This site on the DUF1659 domain-containing protein from Peptoniphilus posed a mixed chemical problem. A helix rich in alanine and leucine lay beside strands bearing tyrosines and loops with exposed polar groups. Covering such a surface means burying hydrocarbon while compensating any polar atoms that lose their water.

The target sequence was: MDELKKSLRIVYNGGTDGHGKMLTKSQTYSGLIPEATDENLKSAANALAGLCANKMIYAEVSTVQRLK

The starting minibinder, 89 residues long, was: HNEVEFAFFNREKLKEVMKFVKKLKKKIEKNGSDKSNLDLIMLLKIIKSEIRRVFSLLSKKFLNTDDPKEREDLKENLRALAKIMKVFQ

Predicted starting complex, target first:
């Protein structure tokens, strides 16, 4: 009954505060099947980023294993 | 929490999204119902859902914006999103 899932987190430039400090914003897509390849996840991240005016800085893939 | 700003640059970004969606659909069609397509099918559903969410957000902004130039830009983006949404049909 162990369950593996992947999450895709896309981190965007969030602008700067009044002092020039870079802010970030992110969007996370959870519950992804573990068979999702890095190639397909990267391609999906690029497509999803195309729907956002903020520039993507990077995308992360996380793997989570649920223990019984 | 959706704090990500949605201001589309001109149609170039949405054209790239359209090309990618079509590429994914072709890849799925080529492989049929093969289990190797499961991640692509899942990712396409996520992209479809995100496009619908962005369409809803831009539609609300269009209803609340009086600036003619901003309204025209929003209208073009909404048309481009609607065209992409038809690819999923």
């Amino acid at each position: 009954m162990d369950e593996l899932k992947k999450s895709l987190r896309i981190v965007y430039n969030g602008g700067t505060d009044g002092h020039g400090k870079m802010l970030t914003k992110s969007q996370t897509y959870s519950g992804l099947i573990p068979e999702a390849t890095d190639e397909n996840l990267k391609s999906a991240a690029n497509a999803l980023a195309g729907l956002c005016a903020n520039k993507m800085i990077y995308a992360e893939v996380s793997t989570v294993q649920r223990l019984k | 929490h959706n704090e990500v700003e949605f201001a589309f640059f001109n149609r170039e970004k949405l054209k790239e999204v359209m090309k990618f969606v079509k590429k994914l659909k072709k890849k799925i069609e080529k492989n049929g119902s093969d289990k190797s397509n499961l991640d692509l099918i899942m990712l396409l559903k996520i992209i479809k859902s995100e496009i619908r969410r962005v369409f809803s957000l831009l539609s609300k902004k269009f209803l609340n914006t009086d600036d003619p130039k901003e309204r025209e830009d929003l209208k073009e983006n909404l048309r481009a999103l609607a065209k992409i949404m038809k690819v999923f049909q």

All structures here were computed, and every verdict on binding was a prediction drawn from a modeled interface, with nothing measured.

The binder began with its second helix against the target helix and the loop preceding it, its first helix alongside, and its N-terminal loop near target Y12 and K25. Each round mutated the best design so far, called the template. Mutations always refer to the binder, and target residues are labeled as such.

## Round 1: L40A+M42S

In the binder's second helix, L40 rested on target N40, and M42 on target L32 and I33. Shortening both was predicted to be very harmful, and the pair was dropped. A40 had no steady partner, while S42 kept only target I33. Lost packing probably contributed, although neither mutation was tested alone.

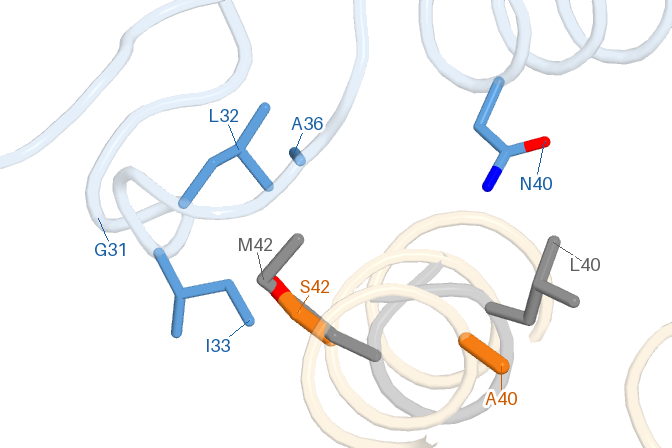
M42S and L40A are shown near target L32, I33 and N40, with old side chains gray, new ones orange and target residues blue. In every panel, a dashed line is a polar contact in that particular model; some don't hold up in repeat predictions, and the text doesn't count them.

## Round 2: E3N+F9P+M42Q

Binder loop residue E3 hydrogen-bonded to the backbone of target K25, F9 grazed target A53, and M42 covered target L32 and I33. This set was predicted to be helpful and became the template.

N3 lost steady contact, P9 settled on target L51, and Q42 hydrogen-bonded to the backbone of target G31 and I33 while still touching target L32. Glutamine has roughly methionine's reach but ends in an amide, which plausibly suited the exposed loop backbone. The credit could not be divided among the three.

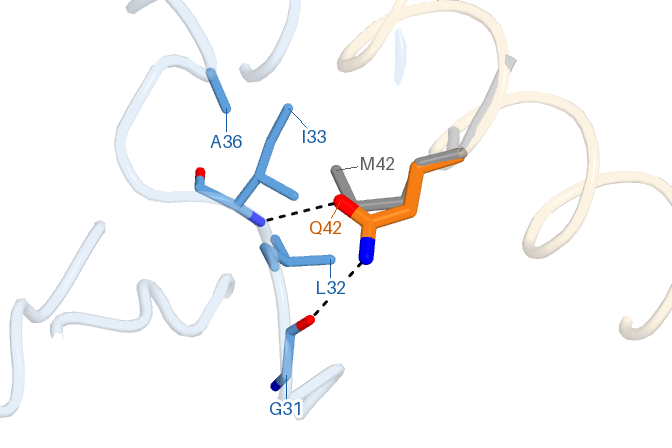
M42Q is shown beside target G31, L32 and I33.

## Round 3: L38I+I46V

Along the second helix, L38 brushed target I33, and I46 lay against target Y29 and L48. The pair was predicted to be harmless but no improvement, so the template stayed. I38 packed against target I33, V46 lost target L48, and binder E50 gained a hydrogen bond to target Y29. Small gains and losses may have canceled.

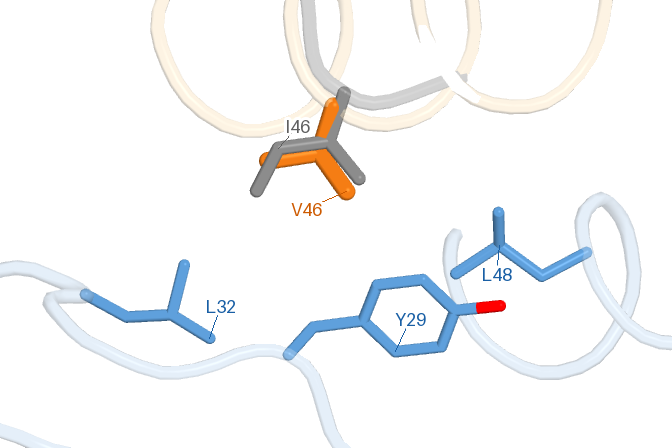
I46V is shown with target Y29, L32 and L48.

## Round 4: V4A+L38F+D39L

Binder V4 touched target K25, and L38 skimmed target I33. D39, in the second helix, hydrogen-bonded to target N40 and the backbone of target T37. The prediction was strongly harmful. A4 and F38 made only glancing contacts, and L39 kept aspartate's packing partners without its hydrogen bonds. Leucine may have covered polar groups that it could not satisfy.

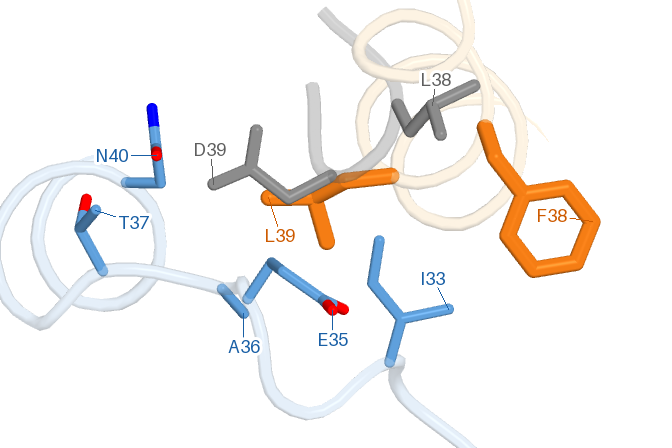
D39L and L38F are shown near target I33, A36, T37 and N40.

## Round 5: V4N+F6Q+Q42F

Binder V4 leaned on target K25 and F6 on target Y12 and C52, while Q42 bonded to the target's loop backbone. Replacing them was predicted to be very harmful. N4 and Q6 largely disengaged, and F42 lay over target G31, L32 and I33. A phenyl ring cannot replace an amide's hydrogen bonds, which likely accounted for part of the loss.

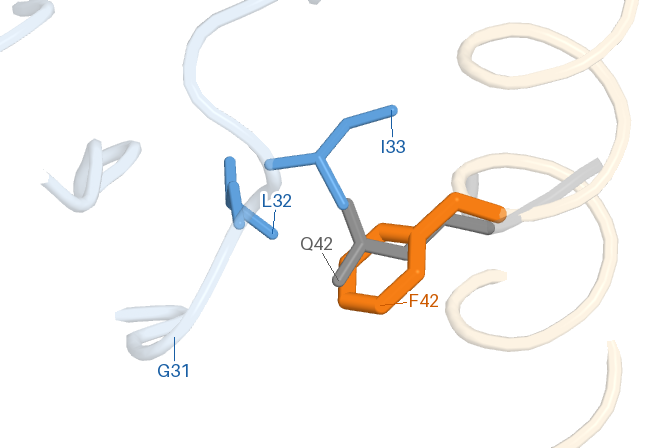
Q42F is shown against target G31, L32 and I33.

## Round 6: K13L+L40P

K13, in the first helix, touched target G50 and hydrogen-bonded to the backbone of target C52 and N54, while L40 met target N40. The combination was predicted to be severely harmful. The binder could not be placed reliably, leaving its new contacts unknown. Removing the lysine's amine and putting proline inside a helix were both plausible causes.

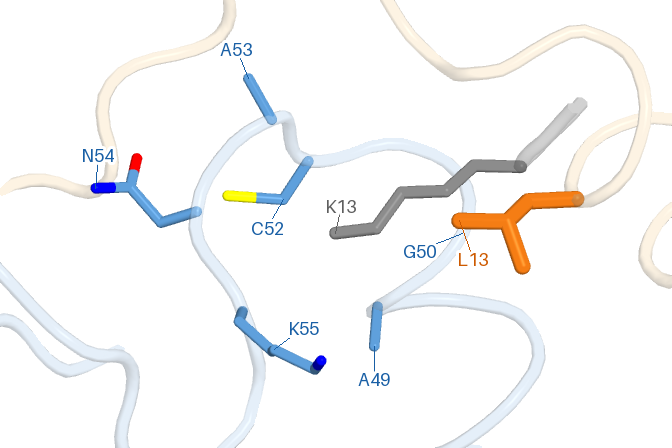
K13L is shown with target G50, C52 and N54.

## Round 7: K13F+L81K

Binder K13 bonded to the backbone just beyond the target helix, and L81, in the third helix, grazed target L51. These mutations were predicted to be harmful. F13 only brushed target G50, and K81 found no steady partner. Lysine can donate hydrogen bonds to free carbonyls near a helix end, so losing that ability probably mattered.

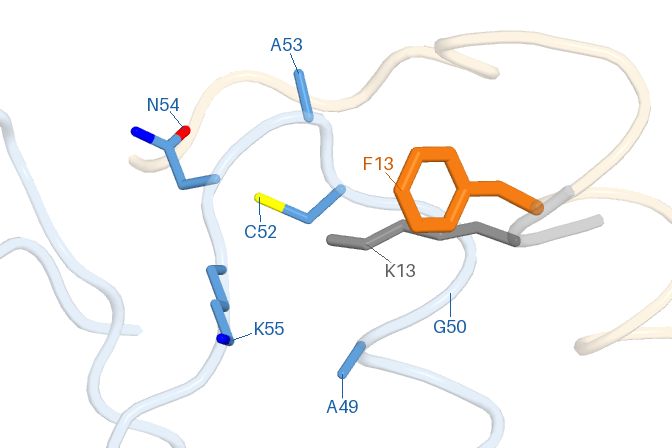
K13F is shown beside target G50, C52 and N54.

## Round 8: V4A+F8I

In the binder's N-terminal loop, V4 contacted target K25, and F8 skimmed target L51 and A53. The prediction was harmless, with no gain to carry forward. A4 lightly touched target Q27, as I8 did target A53. Neither original side chain seemed essential, which suggested that V4A had not been the main problem in round 4.

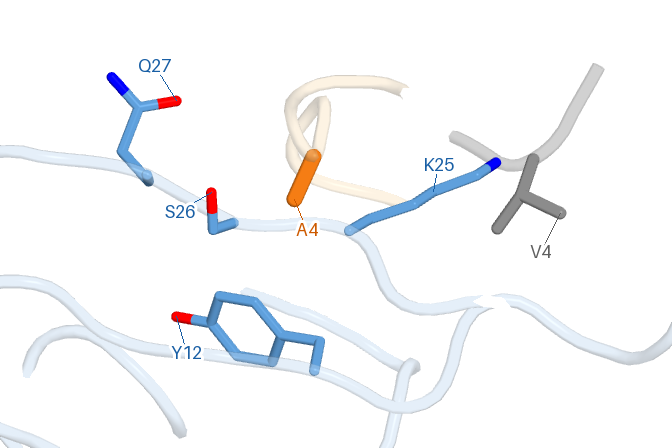
V4A is shown near target Y12, K25 and Q27, with the old binder laid onto the new pose.

## Round 9: E5R+P9A+I47H

Binder E5 grazed target N54, P9 rested on target L51, and I47, in the second helix, sat against target A44, A47 and L48. Together the mutations were predicted to be highly harmful. No trustworthy arrangement of the complex emerged. Polar histidine may have been a poor match for that hydrocarbon patch, though the loop mutations could also have contributed.

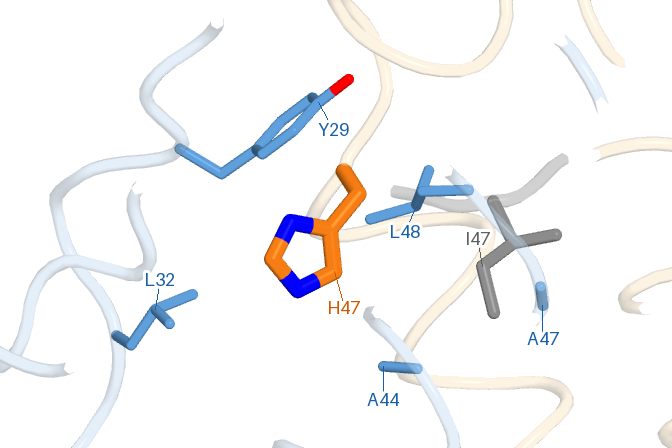
I47H is shown near target A44, A47 and L48, with the variant laid onto the earlier design's pose.

## Round 10: L38A+L43A+E50H

On the second helix, L38 brushed target I33, L43 nestled among target L32, N40, L41 and A44, and E50 lay along target Y29 and L48. A very harmful effect was predicted. A38 still grazed target I33, A43 scarcely reached target A44, and H50 traded target Y29 for target L51. The space vacated by binder L43 was one likely cost.

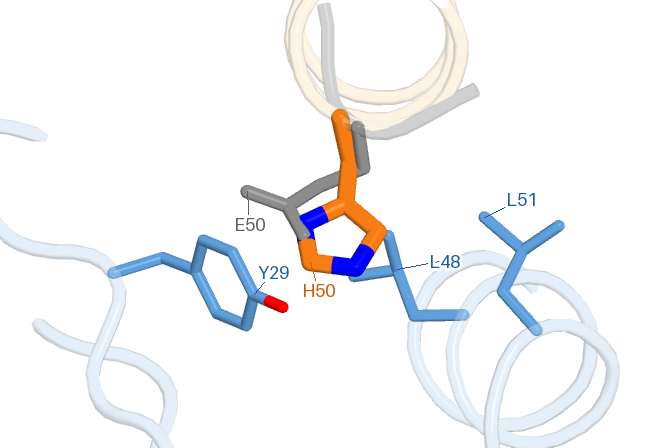
E50H is shown with target Y29, L48 and L51.

## Round 11: V4Y+L14N

Binder V4 touched target K25, while L14, in the first helix, only skirted target G50 and L51. This pair was predicted to be strongly harmful. Y4 and N14 made faint contacts, and the distant binder D39 lost its bond to the backbone of target T37. The local contacts did not explain so large a drop, though asparagine may have weakened the helix.

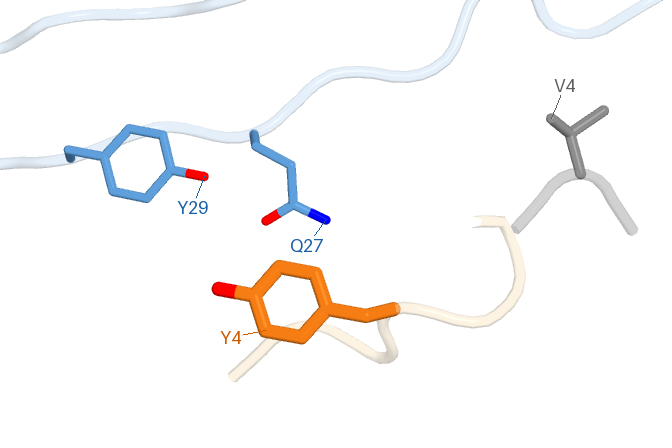
V4Y is shown near target Q27 and Y29, with the old binder laid onto the new pose.

## Round 12: H1S+D39E

Binder H1 had no steady partner, and D39 hydrogen-bonded to target T37 and N40. The swaps were predicted to be harmless, leaving the template in place. S1 brushed target S26 and Q27. E39 preserved aspartate's bonds and also reached the side chain of target T37, while some neighboring packing was lost. Keeping a carboxylate apparently mattered more than its reach.

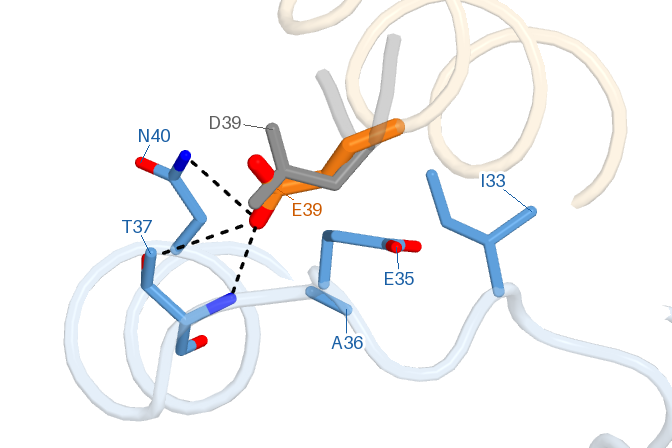
D39E is shown beside target I33, A36, T37 and N40.

## Round 13: L43W+I46Q

Binder L43 occupied the hollow between target L32, N40, L41 and A44, and I46 covered target Y29 and L48. The change was predicted to be very harmful. W43 extended to target L8, Y29 and L48, while Q46 kept only light contacts. Despite its wider reach, tryptophan may have crowded the hollow, or glutamine may have left the adjacent nonpolar surface poorly covered.

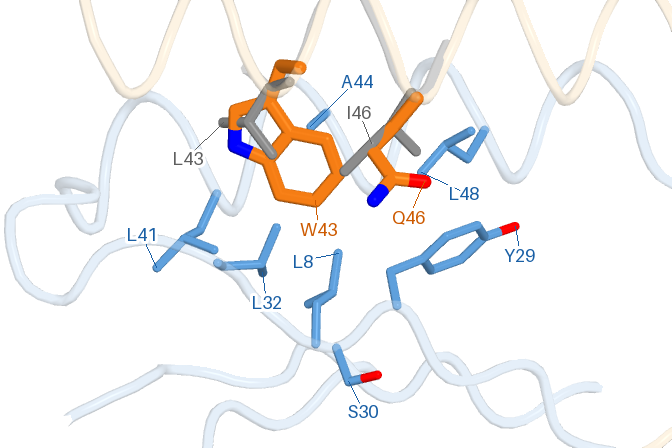
L43W and I46Q are shown among target L8, Y29, L32, L41, A44 and L48.

## Round 14: V17I+E50Y+V54L

V17, in the first helix, met target G50 and L51. In the second, E50 lay on target Y29 and L48, and V54 grazed target L51. Enlarging all three was predicted to be severely harmful. Yet I17 added target A47, Y50 hydrogen-bonded to target Q27, and L54 packed against target L51. Binder F6 lost target C52, but the contacts offered no clear explanation.

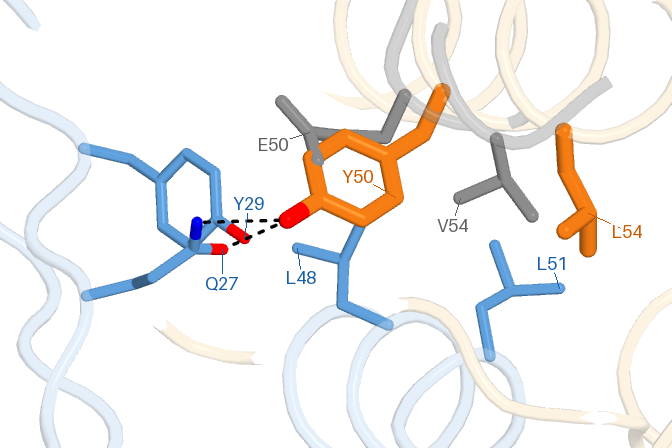
E50Y and V54L are shown with target Q27, Y29, L48 and L51.

## Round 15: K13E+L43G

Binder K13 bonded to the backbone of target C52 and N54, and L43 filled the hollow beside target A44. The prediction came out harmful. E13 retained only glancing contacts, and G43 had no steady ones. A carboxylate cannot donate hydrogen bonds to carbonyls and glycine has no side chain to bury, so either could have been responsible.

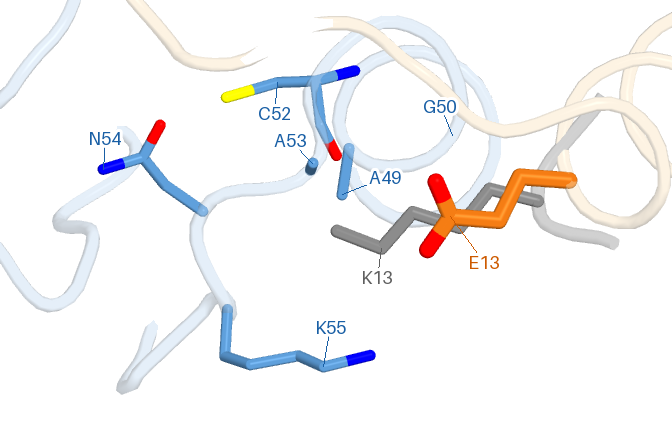
K13E is shown near target G50, C52, A53 and N54.

## Round 16: F6H+L24F+D39E

Binder F6 touched target Y12 and C52, L24 in the first helix skimmed target S43, and D39 bonded to target T37 and N40. The set was predicted to be harmless but brought no advance and was not kept. H6 disengaged, F24 packed against target N40 and S43, and E39 again maintained the hydrogen bonds. The packing of binder F6 seemed dispensable, unless the other mutations compensated.

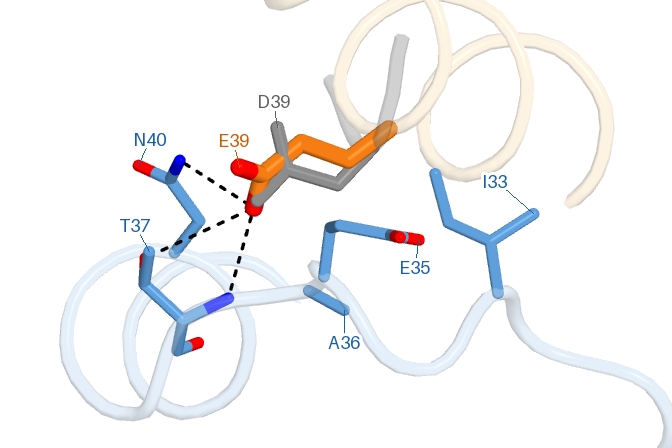
D39E is shown with target A36, T37 and N40.

## Round 17: F6Y+F20E

Binder F6 rested on target Y12 and C52, and F20, in the first helix, on target N46 and A47. These mutations were predicted to be helpful, and both entered the template. Y6 merely brushed target A53, E20 kept phenylalanine's partners, and binder L24 settled onto target S43. Glutamate may have packed through its methylenes while turning its charge toward water, but the contacts did not reveal which mutation helped.

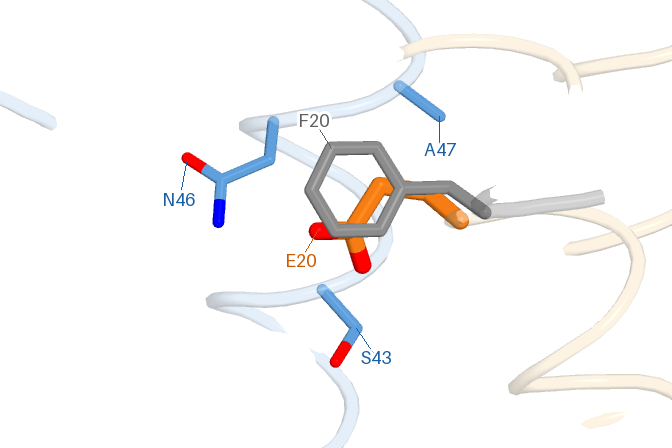
F20E is shown beside target S43, N46 and A47.

## Round 18: L43A+I47V

In the new template, L43 still contacted target L32, N40, L41 and A44, and I47 touched target A44, A47 and L48. Trimming them was predicted to be harmful. V47 kept the same partners, whereas A43 only grazed target N40 and A44. That pointed to an underfilled hollow at binder position 43, consistent with rounds 10 and 15.

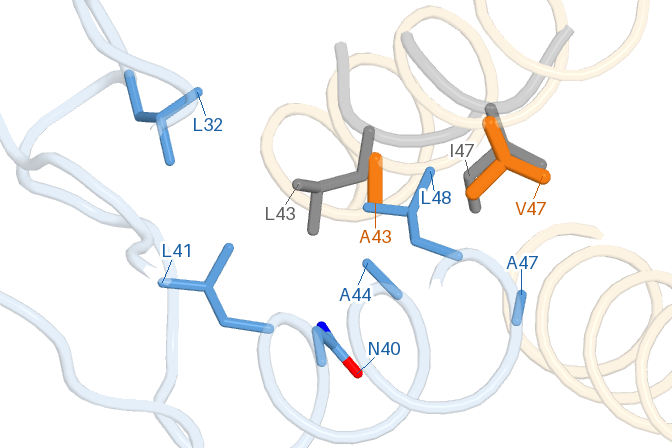
I47V and L43A are shown among target L32, N40, L41, A44, A47 and L48.

## Round 19: K13F+V17I+E50F

Binder K13 bonded to the backbone of target C52 and N54, V17 touched target G50 and L51, and E50 lay on target Y29 and L48. The trio was predicted to be very harmful. F13 kept only target G50, I17 added target A47, and F50 retained glutamate's partners. The added hydrocarbon apparently could not make up for the lost polar groups.

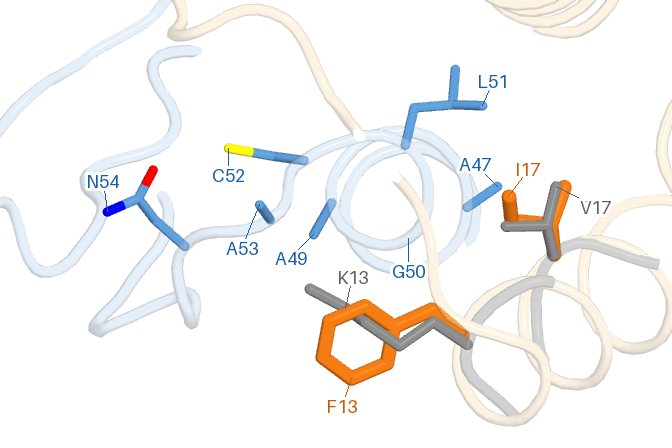
K13F and V17I are shown near target A47, G50, L51, C52 and N54.

## The final design and what the predictions favored

The best design was the template from round 17, carrying E3N+F6Y+F9P+F20E+M42Q. It was predicted to bind better than the start, and its interface was modeled with confidence.

Its sequence was: HNNVEYAFPNREKLKEVMKEVKKLKKKIEKNGSDKSNLDLIQLLKIIKSEIRRVFSLLSKKFLNTDDPKEREDLKENLRALAKIMKVFQ

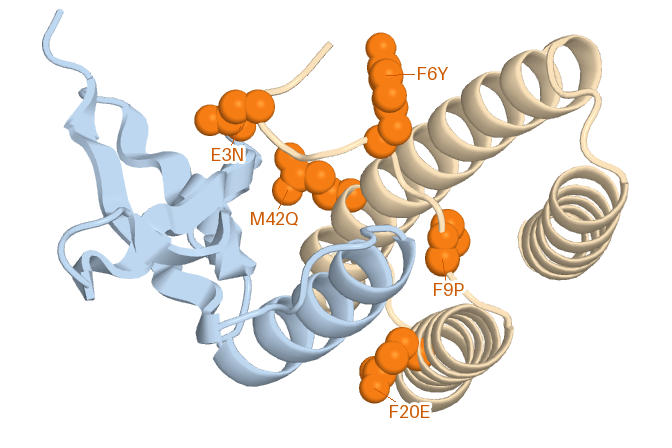
The whole final complex is shown with the target pale blue, the binder pale orange and side chains that differ from the start as orange spheres.

Because mutations always came in groups, the preferences at individual positions remained inferences. The predictions favored a center of medium-sized aliphatic side chains, with binder L43, I46, I47 and I51 covering target L32, Y29 and the helix face from target L41 to L51. Binder V17 and E50 packed alongside them.

Around that center, the predictions favored polar side chains matched to the target's loops. These were lysine at binder position 13 for the backbone of target C52 and N54, aspartate or glutamate at 39 for target T37 and N40, and glutamine at 42 for the backbone of target G31 and I33. In the final model, binder K27 also formed a salt bridge with target E39. Binder position 20 accepted glutamate, and the N-terminal loop tolerated several substitutions.

The predictions disfavored sets that shrank or greatly enlarged binder L43, put polar groups at 46 or 47, replaced K13 or L40, or placed a ring at 50. They also went against hydrophobic replacements at 39 and 42, where the favored side chains both packed against the target and hydrogen-bonded to its backbone.